# Substitutions in a minibinder against a DUF503 domain-containing protein

Target, a DUF503 domain-containing protein from a Chloroflexota bacterium: MPIGVLTLHLHLDWSTSLKDKRRAIRPLIQRLQREFNISVAEMDYLDDPRQALIACAHISNDANHTHRTLTKVARWVETHWGDGYIADERIELL

Starting minibinder, 94 residues: MSRRERRRRLREALESSPASAPILLLIAYLHLRQGIDLDTFLDAVLDSDGDPDRLRAIFEAFRARGPGRGYPADFDFDEAVEQIAAVAREAERQ

The predicted pose of the binder on its target:
Amino acid sequence: MPIGVLTLHLHLDWSTSLKDKRRAIRPLIQRLQREFNISVAEMDYLDDPRQALIACAHISNDANHTHRTLTKVARWVETHWGDGYIADERIELL
Amino acid sequence: MSRRERRRRLREALESSPASAPILLLIAYLHLRQGIDLDTFLDAVLDSDGDPDRLRAIFEAFRARGPGRGYPADFDFDEAVEQIAAVAREAERQ
């Protein structure tokens, strides 16, 4: 029974302060929680205003469903989040 | 009952739990930042026997391992412990 984790490494080249980053990242996390049945948090680069590592976790009784859900999340971020870009992404089924 | 079967029941309880979000984020954090695999996490929860004080001690020990710094920004550790304890108790039911 899979637990899936999507890791998104985000860059915000315009950002010069943690306040700037928080204004971009906090709404993104909130939208992801509303749009998908996932758990979302920032996991690294907490003191870096220009980068964020976001983890999205999903659990179901169907590995294909979990993988598809996390794939949809990554594509949604790529197309709907305008405050930066995805430098790297990875899906792991645990 | 075998350790393997106990792990399976715990995984099933995680899937059916309506309040699994803090647990999934903790699992993701431990995997991504501390190198703790899921089976190691599940075994630790089983060894706690659903005792919140033992769970707290185990997760504090996991947190002290590895190079990571601090918790994710919005992580509620006390809530995660309570939810894990509840899931562990549910997993032991028939």

The site lay mainly on the target's β-strands, where the nonpolar I3, V5, A41, M43 and I59 were accompanied by the acidic E42, D44 and E92. Binder helix 2 supplied most of the starting interface, supported by helices 1 and 3 and a loop. All structures and binding changes were computed, not measured.

Each mutant was built on the best design so far, called the template, and compared with it.

## 1. Y29L

With Y29L in place, the template was predicted to remain the better binder. Both tyrosine and leucine at this helix 2 position rested against target M43, but binder H31 and R33 lost their packing against target E92 and D44, respectively. The larger aromatic side chain may have helped seat this stretch of helix.

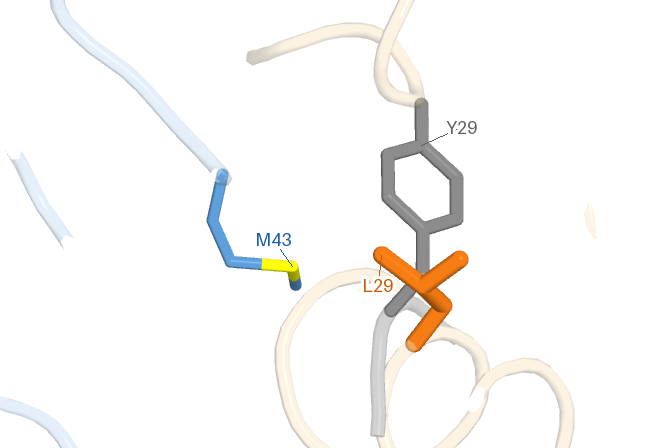
Y29L beside target M43, with the old side chain gray, the new one orange and target residues blue. Here and below, any dashes link polar atoms that lie close in one sampled model; the description keeps to bonds found in a majority of the models.

## 2. E12Y + R33P

E12Y + R33P sharply lowered predicted affinity. Binder E12, in helix 1, had made no stable target contact, whereas R33, in helix 2, had formed a salt bridge with target D44. The mutant could not be placed reliably on the target. Proline removes the charge and tends to disrupt helices, making R33P the likelier cause, although it was not tested alone.

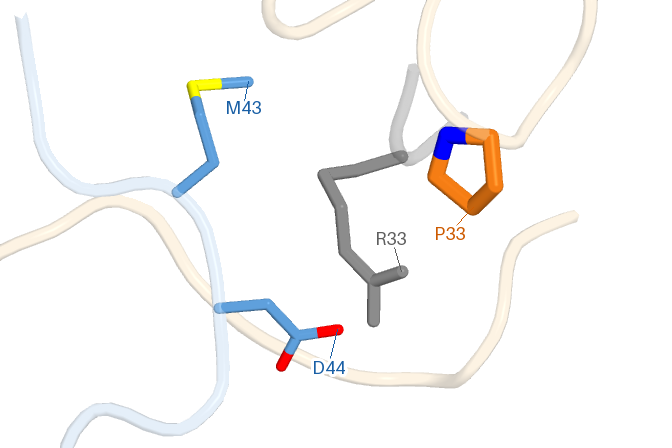
R33P with target M43 and D44.

## 3. D74S

For D74S, modelled binding improved, and the mutant became the template. The aspartate in this binder loop had no persistent partner, while serine lay against target E42 and hydrogen-bonded to its backbone. A small neutral hydroxyl probably approached this acidic residue more easily than a carboxylate could. Binder A19, L25 and I27 also gained contacts with target I59, M43 and I3, respectively.

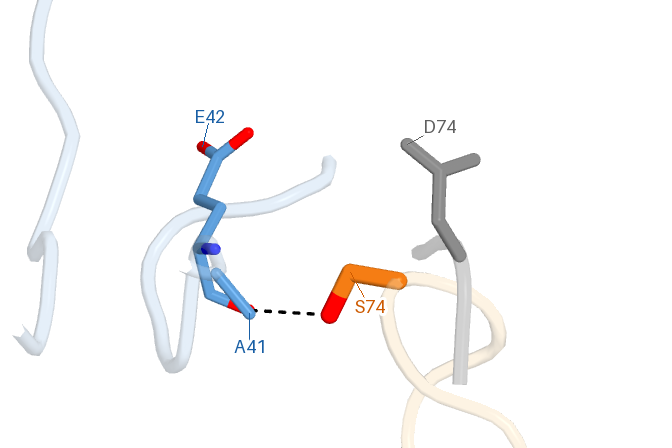
D74S with target A41 and E42.

## 4. L32Y

The complex bearing L32Y was predicted to be far looser than the template's. Leucine in binder helix 2 had packed against target V5; tyrosine met target L53 instead, and binder I27 lost contact with target I3. The ring was probably too large for the space over V5. A new hydrogen bond from binder R33 to the backbone of target M43 did not compensate.

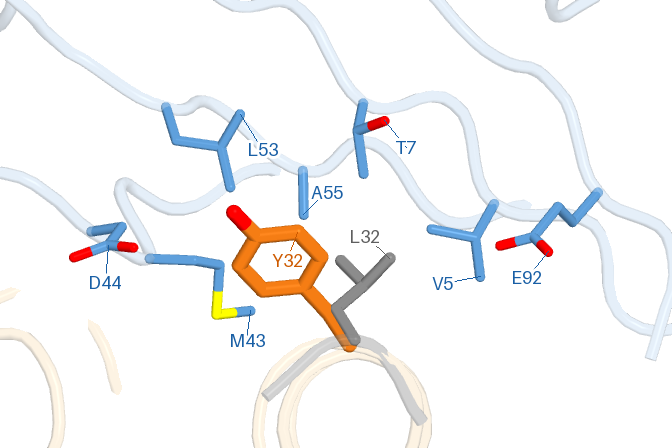
L32Y among target residues including V5, M43 and L53.

## 5. F75P

The template was expected to bind better than the F75P mutant. Phenylalanine in the binder loop had leaned on target M43, whereas proline made no lasting contact. The hydrogen bond from binder S74 to the target E42 backbone also disappeared, suggesting that proline both removed useful packing and altered the loop's shape.

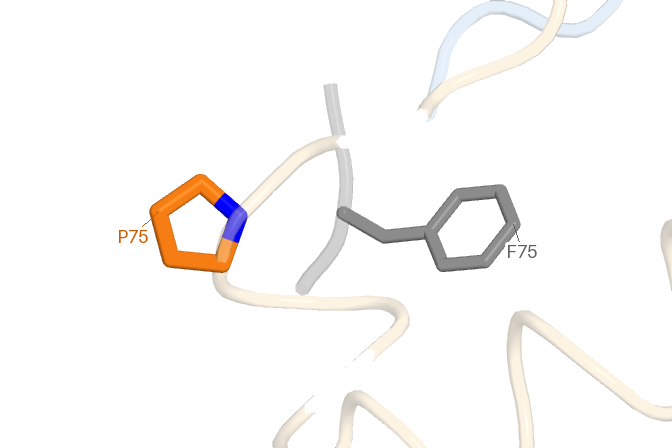
F75P, with the old binder laid onto the new pose.

## 6. E15K + L24H

Together, E15K + L24H greatly reduced computed affinity. In binder helix 1, K15 kept the contact with target M1 and added I59. In helix 2, H24 retained target I59 but lost the leucine's contact with I3. Poorer nonpolar packing at position 24 or the charge reversal at 15 could have been responsible; the pair did not separate them.

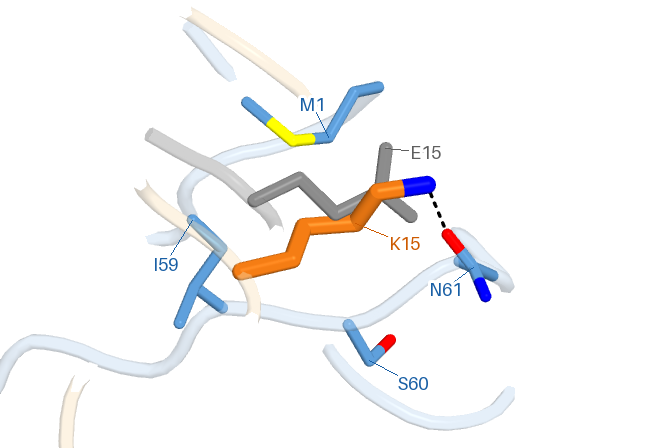
E15K with target M1, I59, S60 and N61.

## 7. R11K + L24E

With R11K + L24E, predicted binding stayed about where it was, and the template was kept. Lysine in helix 1 touched target M1 as arginine had. Binder E24 lost target I3, but lay along A57, H58 and I59 and hydrogen-bonded to target S39 and the I59 backbone. These bonds may have offset the cost of placing a charge where leucine had been.

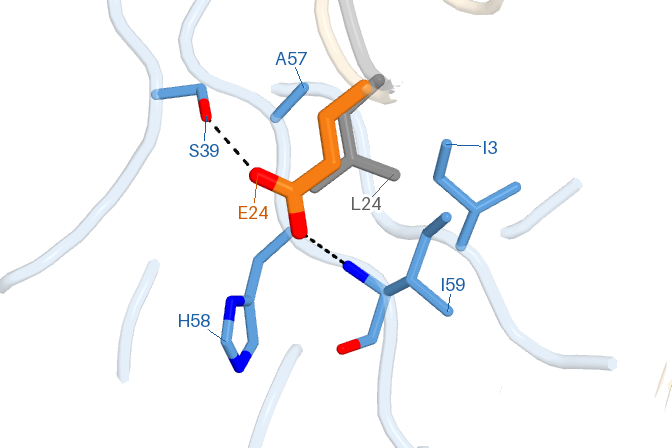
L24E with target I3, S39, A57, H58 and I59.

## 8. H31F

The modelled complex with H31F was looser than the template's. Histidine in binder helix 2 had contacted target E92 and L94 and formed a hydrogen bond with E92. Phenylalanine preserved the packing but had no polar group for that bond, which probably accounted for the decline.

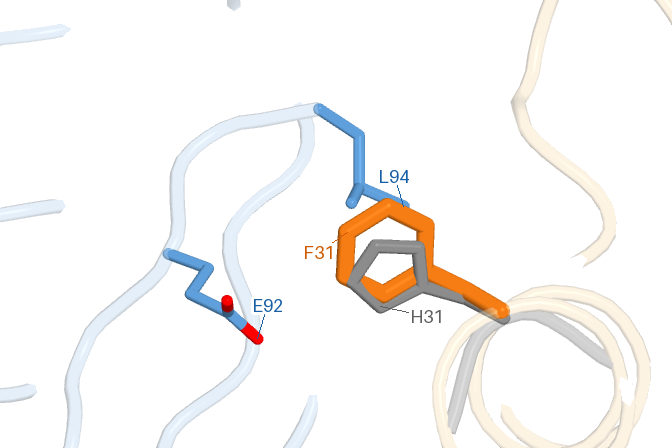
H31F with target E92 and L94.

## 9. Y29H

Against Y29H, the template was predicted to be the stronger binder. Histidine still reached target M43, but binder A19 and I27 lost their contacts with target I59 and I3. As with leucine, merely touching M43 appeared insufficient, and a smaller, more polar ring did not stand in for tyrosine.

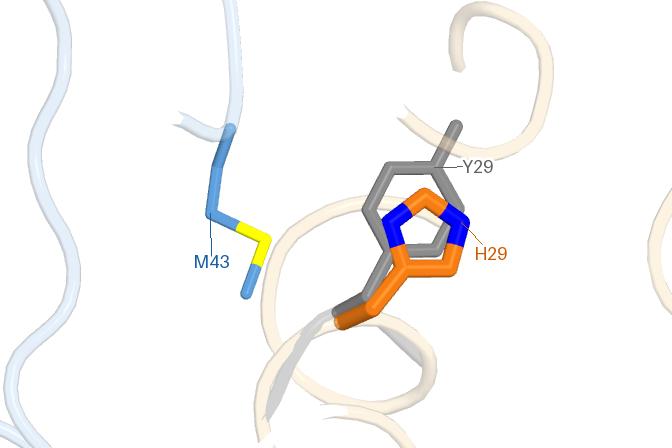
Y29H with target M43.

## 10. L14I + L32I

L14I + L32I raised predicted affinity, and both substitutions were carried forward. In helix 1, L14 had no regular target contact, while I14 grazed target I59. In helix 2, leucine's packing on target V5 gave way to light contacts with V5, T7, M43, L53 and A55.

Binder E15 also gained packing against target I59 and S60 and a hydrogen bond to the N61 backbone. The β-branched side chains may have adjusted how the helices sat, but neither could be credited individually.

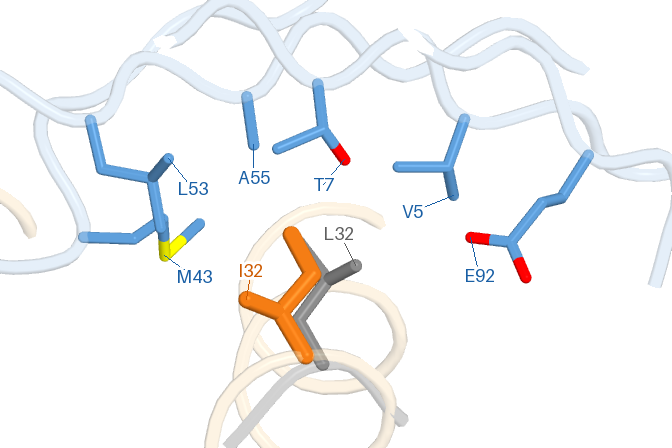
L32I with target V5, T7, M43, L53, A55 and E92.

## 11. E15N + Y29V

In the case of E15N + Y29V, computed binding became much worse. The shorter N15 kept target M1 and I59 but lost S60 and the hydrogen bond to the N61 backbone. V29 still met target M43, yet binder L25 and A73 no longer did, and binder R33 lost its packing against target D44. Shortening both side chains may have weakened separate parts of the interface.

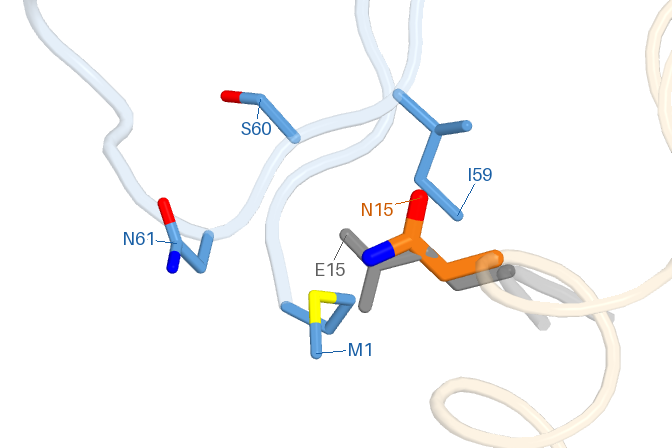
E15N with target M1, I59, S60 and N61.

## 12. R69T

The complex carrying R69T was predicted to be about as tight as the template's, and the substitution was not retained. Arginine in the binder loop had formed a salt bridge with target D44, while threonine had no consistent partner. That bridge apparently contributed little, perhaps because binder R33 already paired with the same aspartate.

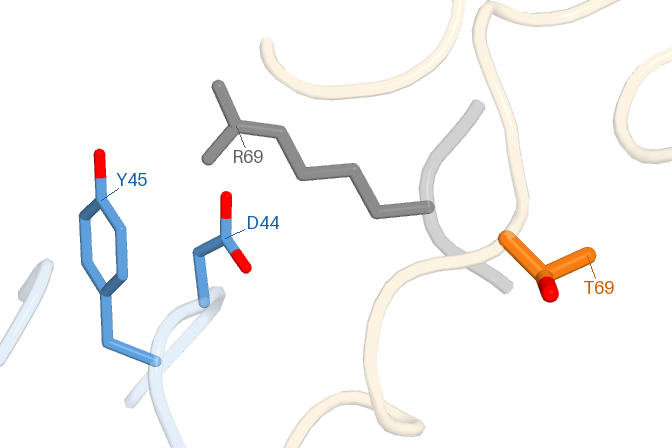
R69T with target D44 and Y45.

## 13. F75I

The F75I mutant was predicted to outperform the template and replaced it. Phenylalanine had contacted target A41 and M43; isoleucine kept only M43, while binder I14 settled against target I59. Binder E15 lost its hydrogen bond to target N61, and a backbone-to-backbone bond between binder S74 and target E42 also went. These contacts did not readily explain the gain, although isoleucine, unlike proline, preserved packing on M43.

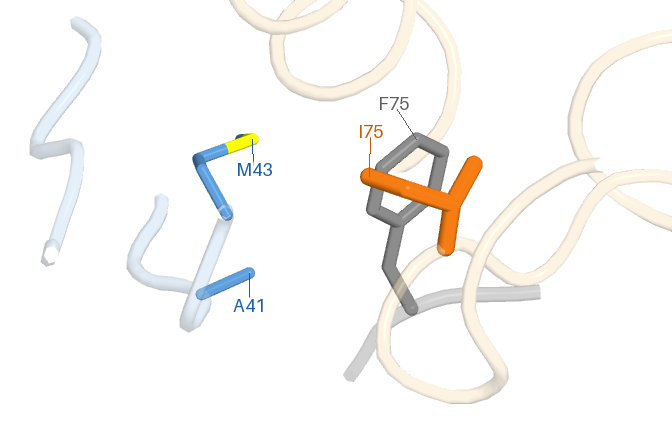
F75I with target A41 and M43.

## 14. G68D

G68D left predicted affinity essentially unchanged and was not adopted. Neither residue at this binder loop position engaged the target steadily, which may explain why the added charge was tolerated. Elsewhere, binder E15 regained its hydrogen bond to the target N61 backbone, while binder I32 lost its packing against target V5.

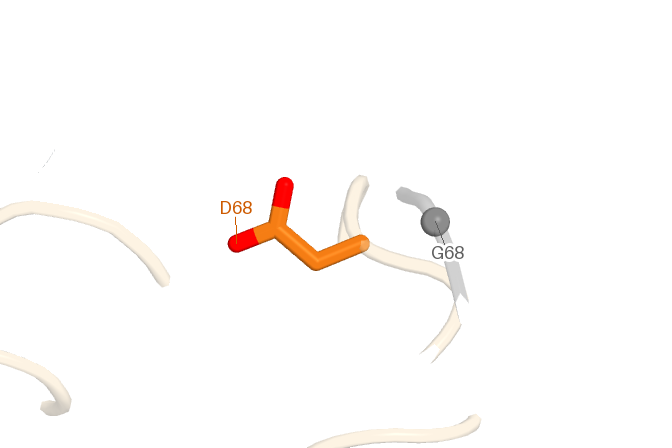
G68D in the binder loop.

## 15. A21G

As for A21G, modelled binding remained much the same, and the template stood. Alanine and glycine at this helix 2 position both only brushed target S39. The methyl group seemed to add little, and the loss of contact between binder I14 and target I59 carried no evident penalty.

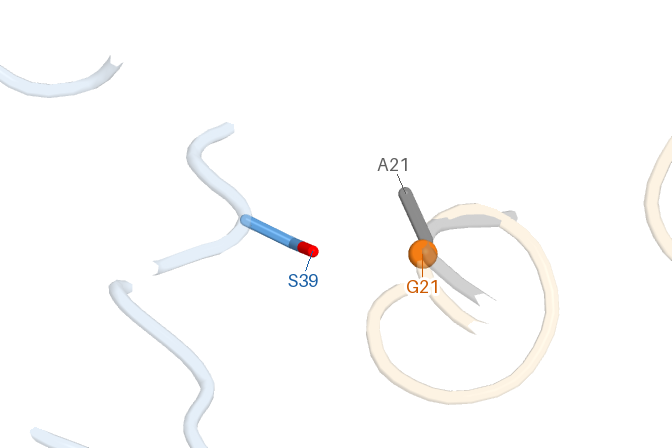
A21G with target S39.

## 16. Y29N + I32L

The complex with Y29N + I32L was expected to be looser than the template's. Binder N29 remained against target M43, while the restored L32 only skimmed target V5, T7, M43, A55 and E92, in place of isoleucine's firmer contact with V5. The result agreed with the earlier replacements of Y29, but the reversal at position 32 may also have contributed.

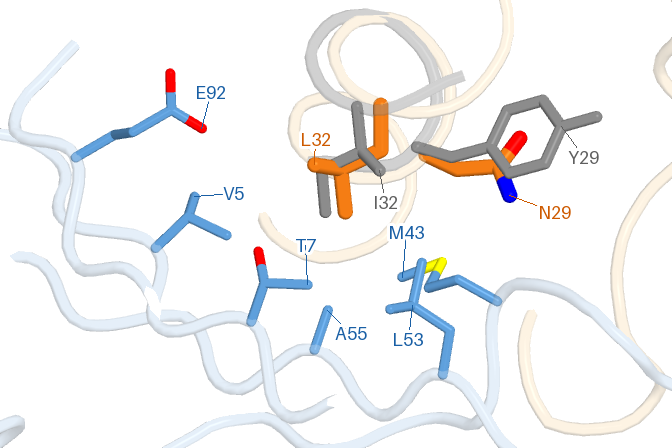
Y29N + I32L with target residues including V5, M43 and A55.

## Final design

The best design carried L14I + L32I + D74S + F75I. It was predicted to bind far better than the starting minibinder, and its interface was modelled with confidence.

Final sequence: MSRRERRRRLREAIESSPASAPILLLIAYLHIRQGIDLDTFLDAVLDSDGDPDRLRAIFEAFRARGPGRGYPASIDFDEAVEQIAAVAREAERQ

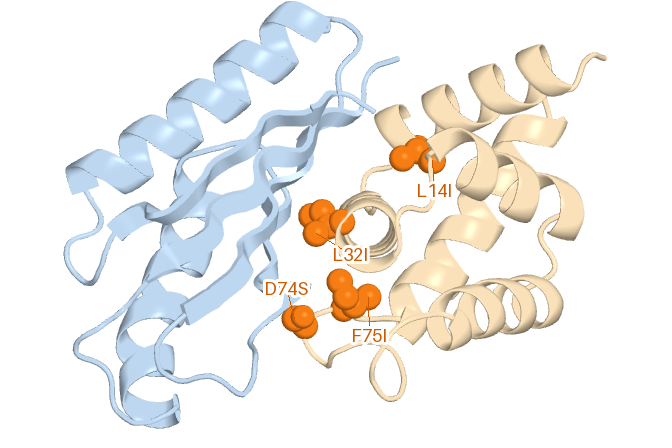
The whole final complex, with the target pale blue, the binder pale orange and side chains that differ from the start as orange spheres.

## What the target wants from a binder

The predictions favored a nonpolar face on binder helix 2, laid across the target's strands: L24 on target I3 and I59, L25 on S39 through A41 and M43, A28 and I32 on V5, and Y29 on M43. Polar partners for the target's acids completed this helix, with H31 hydrogen-bonded to E92 and R33 paired with D44. Binder R11, I14 and E15 covered the region around target M1 and I59, and binder L38 met target I3 and L94.

In the binder loop, the predictions favored a small, neutral hydrogen-bonding residue at 74 for the target E42 backbone, and a branched hydrophobic residue at 75 for target M43. Binder positions 21, 68 and 69 tolerated the substitutions tried, and 24 accepted a hydrogen-bonded glutamate alongside R11K.

The predictions disfavored smaller replacements for binder Y29, a bulky ring at 32, loss of the hydrogen-bonding group at 31 and proline at 75. Proline at 33, histidine at 24 and replacements of E15 also appeared best avoided, although each was tested only with another substitution.